# Fitting a minibinder to a strand edge on archemetzincin

An exposed strand edge offers backbone hydrogen bonds, but a partner must come close to make them while accommodating the surrounding side chains. On this target, a bacterial archemetzincin, those include oily phenylalanines, acidic glutamates and a cluster of histidines. Which side chains suit such a mixed surface?

Target sequence: MAILLVPIGRIETEILEYLRDALGRTFAKDILIGKPVPEPEYAYNRKRKQYHSTAILKVISMQKEYRGYERILGIVDHDLYVPELNFVFGEAGTRAAIISLSRLRQEFYGLPCNKEIFYRRALTEAVHELGHTYGLGHCSNPGCVMYFSNTLMDTDRKGPGFCKSCREELKYRL

Starting 63-residue minibinder: RLDGMEFEVEAKGSTYLFSIDAKNKLLYVYAESYRNGLRGIKILKDEEDALRWLERFIEAINQ

Backbone model:
């Protein structure tokens, strides 16, 4: 069965195609890019200038059109929050996950643009959240995509690859 | 000292992993729920604020 990438709002085609190809190799699954859904105005908080992550995830997980897909990954280019936190990078449920691109760019931190770093970070987050939808937990190996990253530097160091143990566990769950 | 601490909290069938990093005179509390895959950050001005926030967050996830 296939994994569906759902562009939420305006997402550049180049990163969607990058994620499709790379996730297909990572999970050994067909990856399809779905029809873009509208900007999630229902989740916008004007005071925070952020979108409520859980609200978006709930909406995409309940879509009847998505029932034929094994997993759903929403891609948002807006800053996400949950009430308890200042911001979130992503969130996963049982069949659906969401990631935000907004804080993964070098430009967000006042640094020169670097597409390779941006794409690698996006892939790392996508694999991490999809790993949770397949029932994987955190890994203590700092070179594993399921490692709990404190910083984007930790995210860059671990990269999007599973360690041997997590890859074996994933095979059992696929 | 909270800087460099990592710990887990079990609450209502979910495990939350916390990691605390001090930088730029602030405390960054990284939080991830195993069940929800929620990955996010709470930024706090000092250890006193961080301890209060942690207590309230842990109470909230236990309800």
């Amino acid at each position: 069965m296939a994994i569906l990438l759902v562009p939420i709002g305006r997402i550049e085609t180049e990163i969607l195609e990058y994620l499709r190809d790379a996730l297909g190799r990572t999970f050994a699954k067909d990856i399809l890019i779905g029809k873009p859904v509208p900007e999630p105005e229902y989740a916008y908080n004007r005071k925070r200038k952020q979108y409520h992550s859980t609200a978006i995830l709930k909406v995409i997980s309940m879509q009847k059109e998505y029932r034929g897909y094994e997993r759903i990954l929403g891609i948002v280019d807006h800053d996400l929050y949950v009430p308890e936190l200042n911001f979130v990078f992503g969130e996963a449920g049982t069949r659906a996950a969401i990631i935000s691109l907004s804080r993964l760019r070098q430009e967000f931190y006042g640094l020169p643009c670097n597409k390779e770093i941006f794409y690698r970070r996006a892939l790392t987050e996508a694999v991490h959240e999809l790993g949770h939808t397949y029932g994987l937990g955190h890994c203590s190996n700092p070179g594993c995509v399921m490692y709990f990253s404190n910083t984007l530097m930790d995210t860059d160091r671990k990269g999007p690859g599973f360690c041997k143990s997590c890859r074996e566990e994933l095979k059992y769950r696929l | 000292r909270l800087d460099g601490m990592e710990f887990e909290v079990e609450a209502k069938g979910s495990t939350y992993l916390f990691s605390i990093d001090a930088k730029n005179k602030l405390l960054y509390v990284y939080a991830e729920s195993y069940r929800n895959g929620l990955r996010g950050i709470k930024i706090l001005k000092d250890e006193e604020d961080a301890l209060r926030w942690l207590e309230r967050f842990i109470e909230a996830i236990n309800q």

All structures and binding changes here are computed predictions, not laboratory measurements. Each design is compared with the working design, the best so far, which is initially the starting sequence. Substitutions always refer to the binder.

## 1. p.Glu32Asp

Problem: Is p.Glu32Asp likely to strengthen binding?

Solution: No, it is predicted to be neutral. Like glutamate, the shorter acid on strand 3 hydrogen-bonds to target His128, His132 and His138 and rests against His138 and Phe148. The working design keeps Glu32.

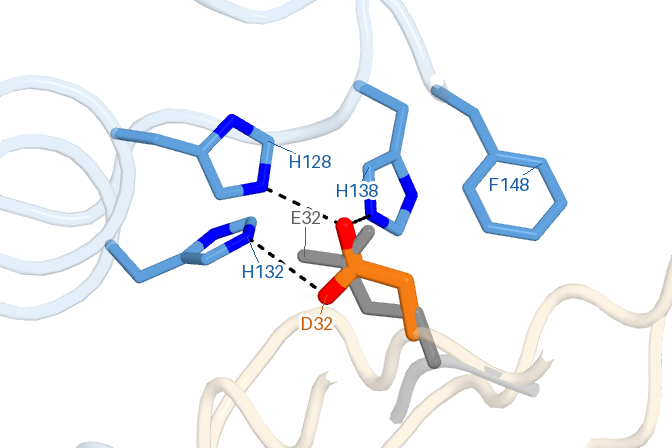
p.Glu32Asp near target His128, His132, His138 and Phe148, with the old side chain gray, the new one orange and target residues blue. Throughout, dashed lines are the polar contacts of just the one model drawn; a bond that most other predictions lack is treated as absent in the text.

## 2. p.Gly37Ser

Problem: How does p.Gly37Ser bind compared with the working design?

Solution: About equally well, by prediction. Glycine on strand 4 only grazes the target, whereas serine meets target His132 and forms a backbone hydrogen bond with Ala92. Binder Glu32 loses its bond to target His128, perhaps offsetting this. Glycine stays.

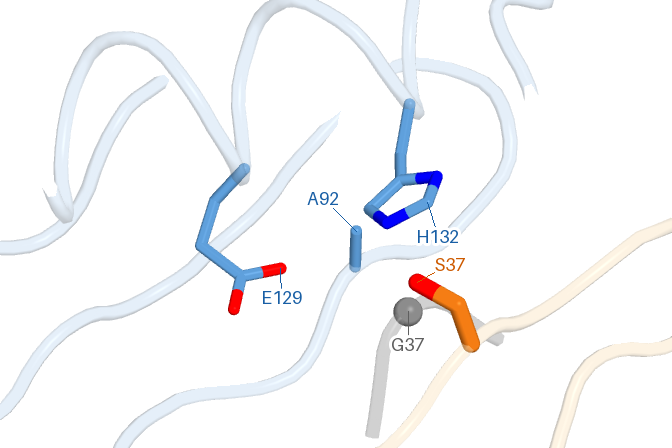
p.Gly37Ser beside target Ala92, Glu129 and His132.

## 3. p.Gly40Ile

Problem: Would ordering p.Gly40Ile give a better binder?

Solution: No, a worse one is expected. Binder Gly40 lies near target Leu85, Phe87 and Val88. The variant has no reliable bound arrangement, possibly because a branched side chain crowds the paired strands.

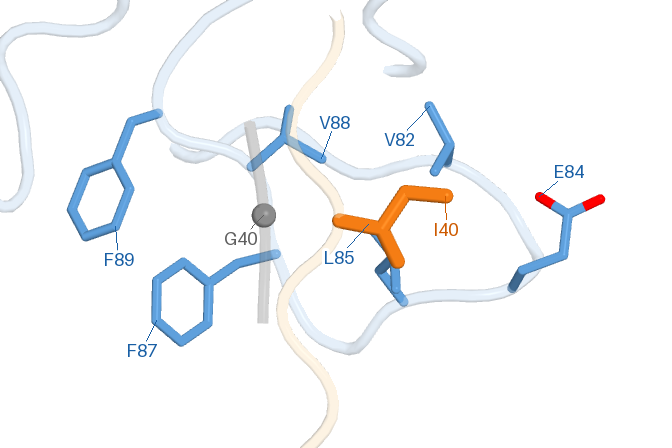
p.Gly40Ile laid onto the earlier pose, near target Leu85, Phe87 and Val88.

## 4. p.Glu32Leu

Problem: How does p.Glu32Leu affect the bound state?

Solution: The modelled complex is destabilised, and the binder's placement becomes uncertain. Leucine's hydrocarbon side chain cannot replace glutamate's hydrogen bonds to the target histidines, which probably explains the loss.

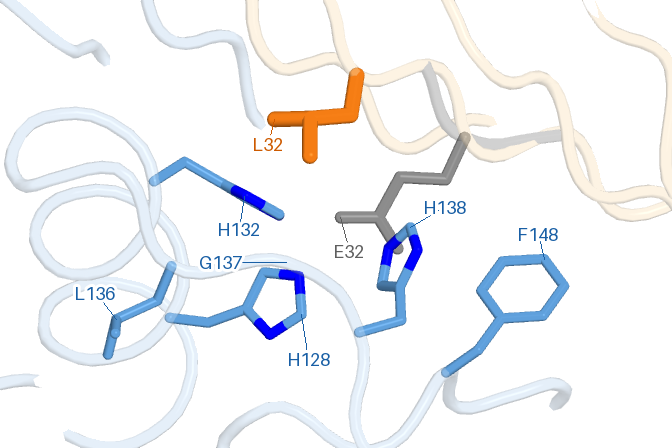
p.Glu32Leu laid onto the earlier pose, among target His128, His132 and His138.

## 5. p.Arg39Thr

Problem: Is p.Arg39Thr a gain, a loss or a wash?

Solution: A predicted loss. On strand 4, arginine pairs its backbone with target Phe89 and Gly90, forms a salt bridge with Glu125 and bonds to the Ser149 backbone. Threonine gives no dependable pose and may be too short to reach Glu125.

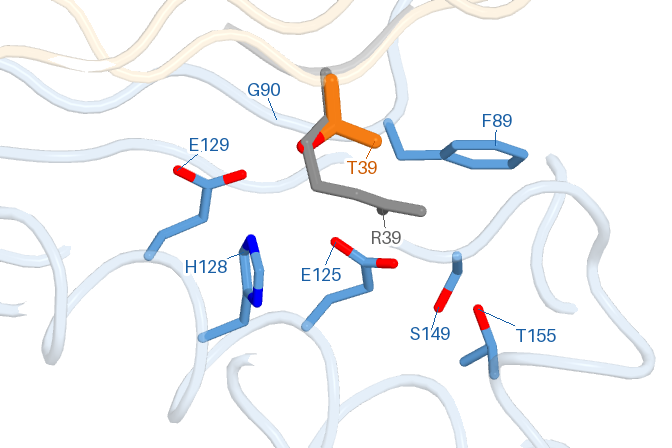
p.Arg39Thr with target Phe89, Gly90, Glu125 and Ser149.

## 6. p.Lys42Tyr

Problem: How does p.Lys42Tyr compare with the working design in affinity?

Solution: Its predicted affinity falls short. Lysine on strand 4 lies against target Leu85. A rigid ring may fit less readily than that flexible chain, though the variant's pose is too uncertain to tell.

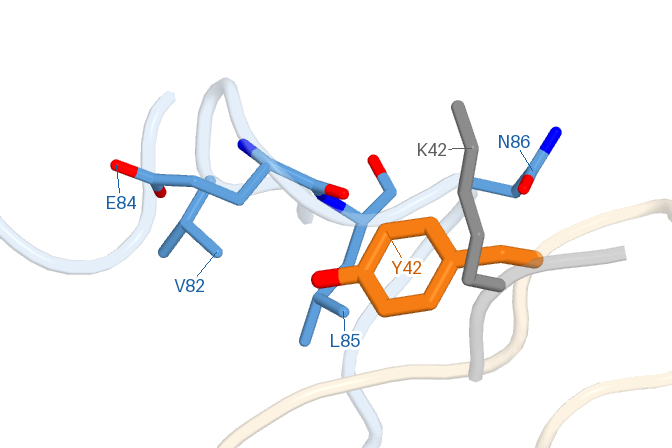
p.Lys42Tyr laid onto the earlier pose, near target Glu84, Leu85 and Asn86.

## 7. p.Tyr34Asp and p.Ala60Lys

Problem: Are p.Tyr34Asp and p.Ala60Lys together likely to strengthen binding?

Solution: Yes, the predicted gain is large. Binder loop residue 34 trades packing against target His138 for a backbone hydrogen bond to His132. On the binder's helix, where alanine has no lasting contact, Lys60 forms a salt bridge with target Glu84. Neither substitution can take sole credit, and both enter the working design.

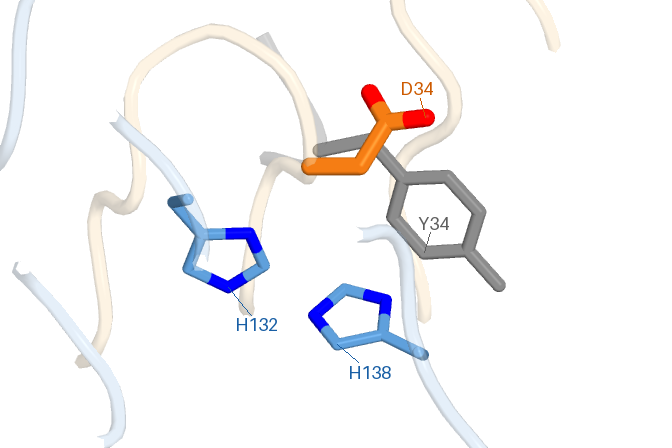
p.Tyr34Asp beside target His132 and His138.

## 8. p.Glu32Asp

Problem: How does p.Glu32Asp bind relative to this updated working design?

Solution: More weakly, by prediction. Aspartate still hydrogen-bonds to target His138 but loses the bonds to His128 and His132. Shortening the acid is tolerated in design 1, so its cost seems to depend on the surrounding sequence.

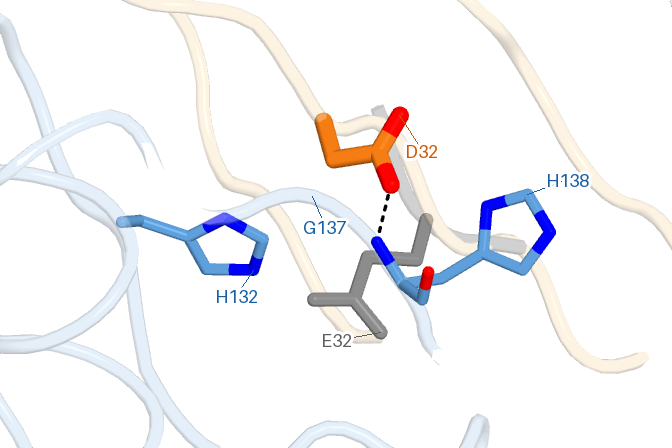
p.Glu32Asp near target His132, Gly137 and His138, with the old binder laid onto the new pose.

## 9. p.Glu32Asp and p.Asn36Ser

Problem: Would combining p.Glu32Asp with p.Asn36Ser give a better binder?

Solution: No, a far worse one is predicted. Binder Asp32 hydrogen-bonds only to the backbone of target His138. In the binder's loop, residue 36 loses its backbone bond with target Ala92, and residue 34 its bond to target His132. A loosened loop plausibly compounds the shorter acid's cost.

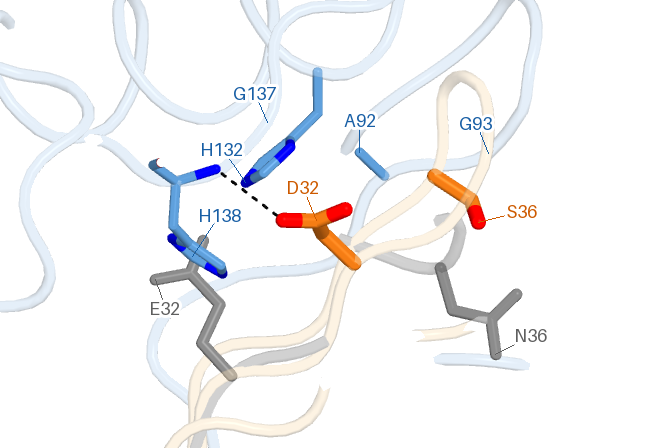
p.Glu32Asp and p.Asn36Ser near target Ala92, His132 and His138, with the old binder laid onto the new pose.

## 10. p.Ile43Ser

Problem: What does p.Ile43Ser do to the bound state?

Solution: It greatly destabilises the modelled complex. Isoleucine on strand 4 rests against target Asn86 and makes a backbone hydrogen bond to it. Serine yields no convincing pose, suggesting that side-chain bulk helps seat this part of the strand.

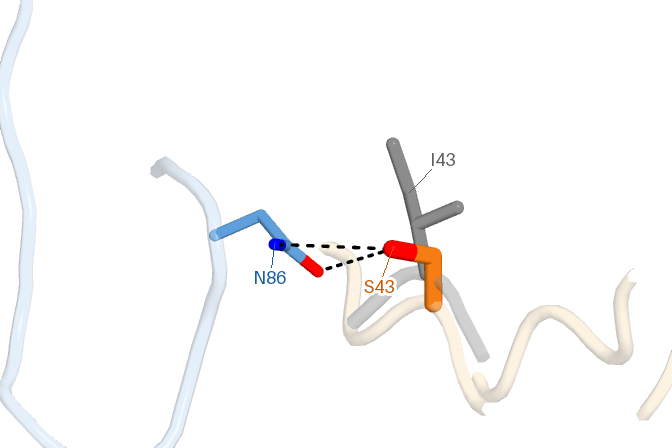
p.Ile43Ser beside target Asn86.

## 11. p.Gly37His

Problem: Gain, loss or wash for p.Gly37His?

Solution: A large predicted loss. Glycine sits close to target Ala92, Glu129 and His132, and with histidine the binder cannot be placed reliably. The space apparently admits serine but not a ring.

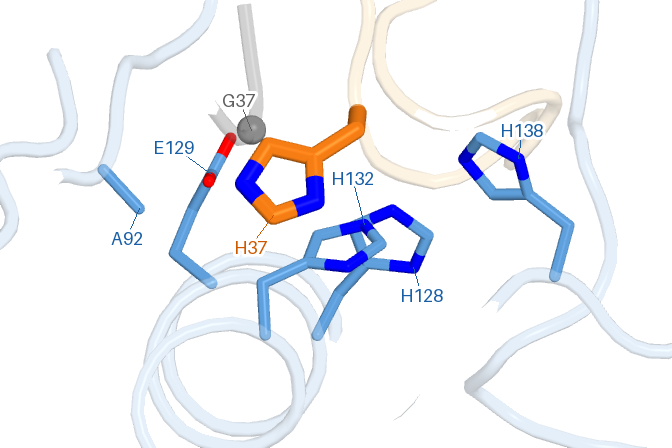
p.Gly37His laid onto the earlier pose, near target Ala92, Glu129 and His132.

## 12. p.Ser19Leu and p.Asp34Asn

Problem: How does affinity compare with both p.Ser19Leu and p.Asp34Asn in place?

Solution: It is predicted to trail that of the working design. Leucine on strand 2 touches target Phe148 and Asn150 but forfeits serine's hydrogen bond to Asn150. Binder Asn34 loses the backbone bond to target His132. Either loss could be responsible.

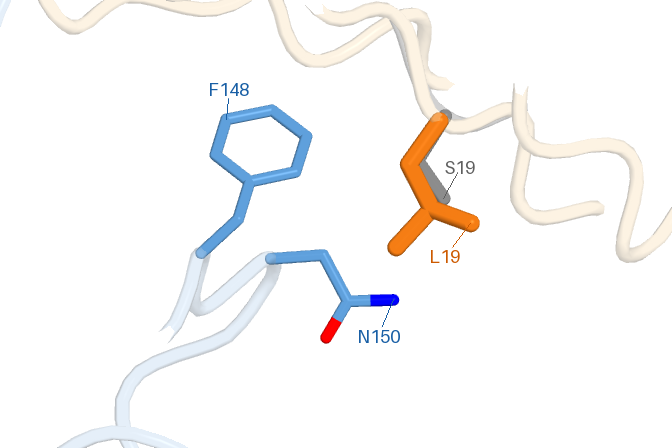
p.Ser19Leu beside target Phe148 and Asn150.

## 13. p.Arg39Asn and p.Ile43Phe

Problem: Are p.Arg39Asn and p.Ile43Phe likely to tighten binding?

Solution: No, they are predicted to weaken it. Asparagine keeps the strand pairing, but exchanges the salt bridge with target Glu125 for a hydrogen bond and loses contact with His128 and Ser149. Phenylalanine retains the contacts with target Asn86 and adds Phe87. Their effects cannot be separated.

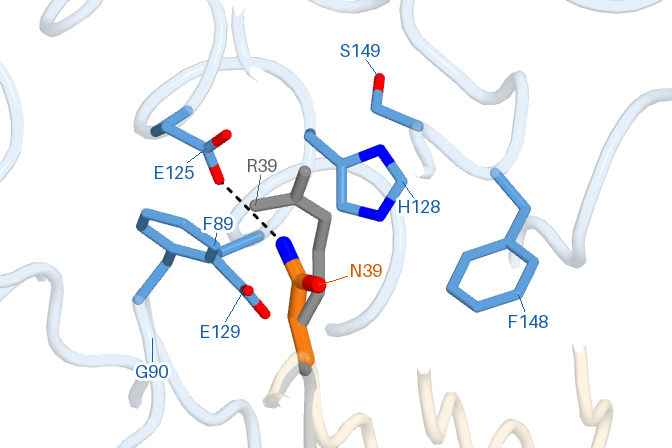
p.Arg39Asn with target Phe89, Glu125, His128 and Ser149.

## 14. p.Glu6Asn

Problem: How does p.Glu6Asn bind next to the working design?

Solution: Predicted binding is much the same. Neither side chain at this strand 1 position makes steady contact with the target, and glutamate stays.

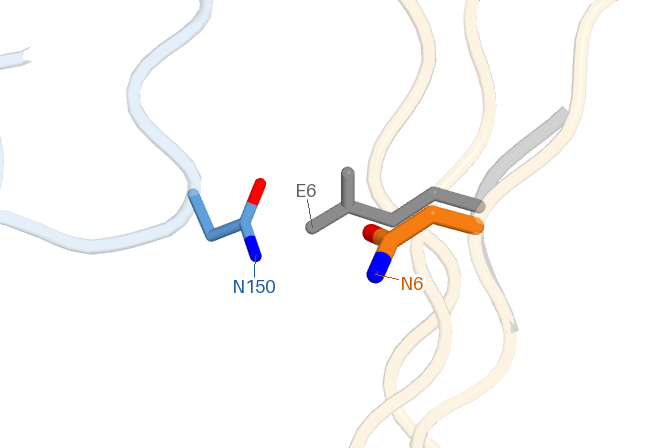
p.Glu6Asn shown with target Asn150.

## 15. p.Glu32Ser and p.Asn36Leu

Problem: Would p.Glu32Ser plus p.Asn36Leu make a better binder?

Solution: No, a worse one is expected. Leucine preserves the backbone bond with target Ala92, while serine bonds to target His138 but no longer to His128 or His132. That points to lost reach at binder position 32, without isolating it.

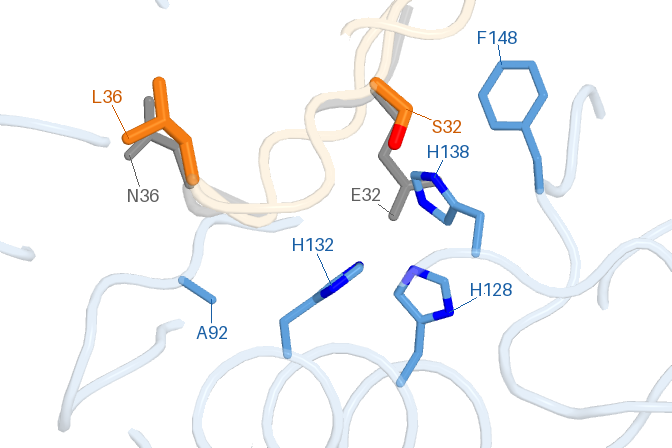
p.Glu32Ser and p.Asn36Leu with target Ala92, His128, His132 and His138.

## 16. p.Leu38Val

Problem: What is the impact of p.Leu38Val on the bound state?

Solution: Its modelled stability is essentially unaltered. Valine on strand 4 keeps contact with target Val82 and Glu91 but gives up Leu85 and Val88, so that extra packing appears dispensable. Leucine stays.

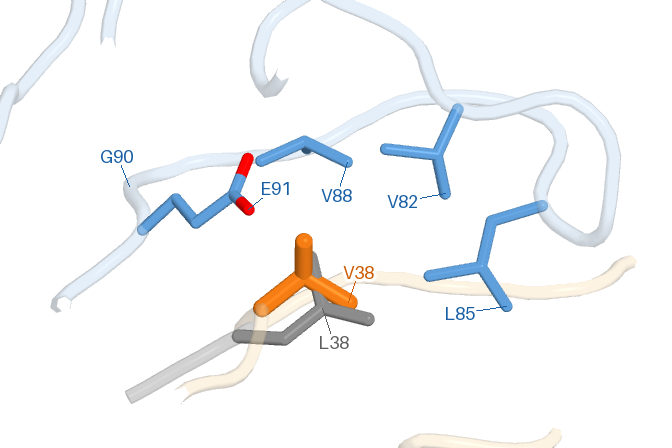
p.Leu38Val among target Val82, Leu85, Val88 and Glu91.

## 17. p.Ile41Val

Problem: Is p.Ile41Val a gain, a loss or a wash?

Solution: A predicted gain, and it joins the working design. Valine maintains strand 4's backbone bonds with target Asn86 and Phe87 and still leans on Phe87, but no longer on Phe89. The contacts do not explain the improvement.

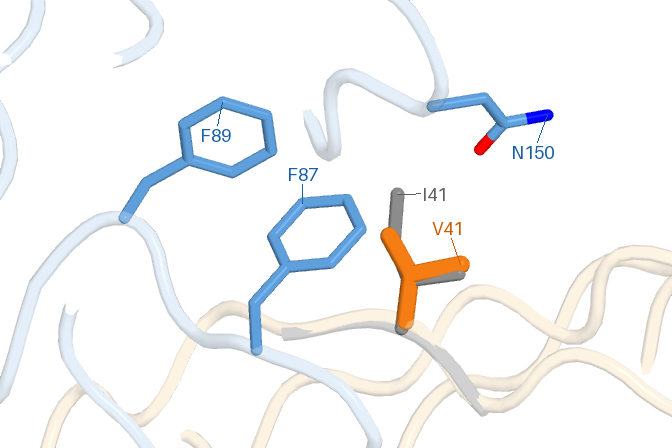
p.Ile41Val near target Phe87, Phe89 and Asn150.

## 18. p.Arg39Gln

Problem: How does p.Arg39Gln compare with the working design in affinity?

Solution: It is predicted to outperform it, and is carried forward. Glutamine preserves the strand pairing and the packing against target Phe89, while a hydrogen bond replaces the salt bridge with Glu125. Positive charge thus seems unnecessary. Glutamine is longer than threonine or asparagine, so polar reach may matter more.

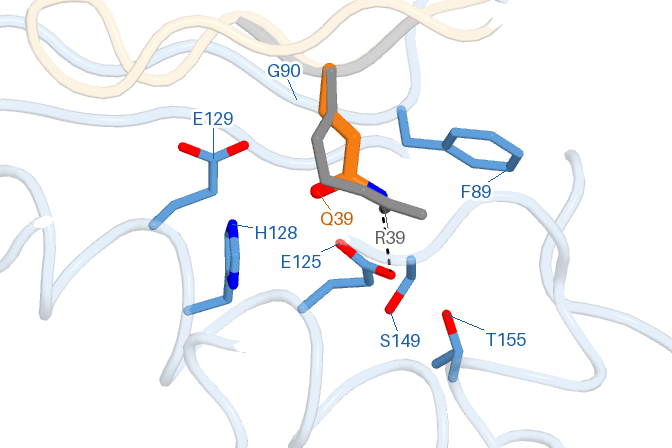
p.Arg39Gln with target Phe89, Gly90, Glu125 and His128.

## 19. p.Ala31Ile

Problem: Is p.Ala31Ile likely to strengthen binding?

Solution: Yes, tighter binding is predicted, and the substitution is kept. Alanine only brushes target Phe148, and isoleucine adds merely a glancing contact with Leu85, which explains little. Beta-branched residues favor strands, so isoleucine may steady the binder's strand 3.

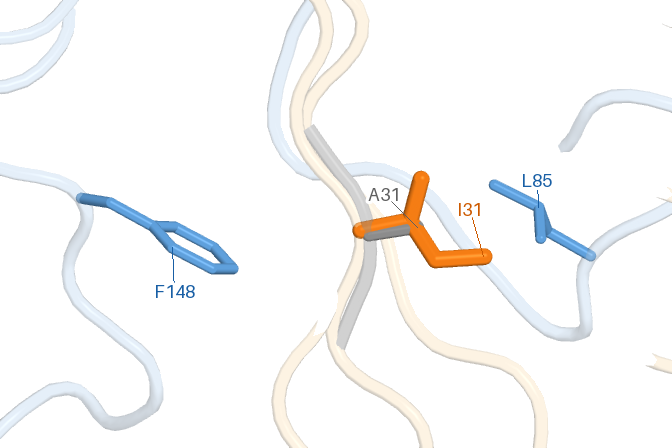
p.Ala31Ile near target Leu85 and Phe148.

## What this target wants

Design 19 is the best overall, carrying p.Ala31Ile, p.Tyr34Asp, p.Arg39Gln, p.Ile41Val and p.Ala60Lys. It is predicted to bind far better than the start, with a confidently modelled interface.

Final sequence: RLDGMEFEVEAKGSTYLFSIDAKNKLLYVYIESDRNGLQGVKILKDEEDALRWLERFIEKINQ

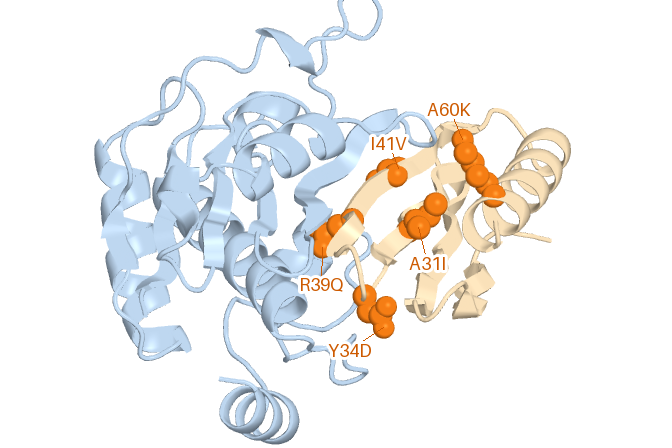
The final complex, with the target pale blue, the binder pale orange and side chains that differ from the start as orange spheres.

The predictions favor a binder strand paired closely with the target's edge from Asn86 to Gly90. Along that binder strand, they prefer glycine or serine at 37, leucine or valine at 38, glycine at 40, valine at 41, lysine over tyrosine at 42 and isoleucine over serine at 43. Position 39 does best with glutamine, whose neutral amide reaches target Glu125 and His128 in the final model.

Around this strand, they favor binder Glu32 facing the target histidines, with isoleucine beside it at 31. Binder Asp34 and Lys60 are favored as a pair, meeting target His132 and Glu84 respectively. Binder Leu17, Ser19 and Tyr30 cover target Phe148, while binder Trp53 and Phe57 rest against target Glu84, though none is varied alone.

The predictions argue against bulk at either interface glycine, a short or oily side chain at 32, threonine at 39 and a small polar residue at 43.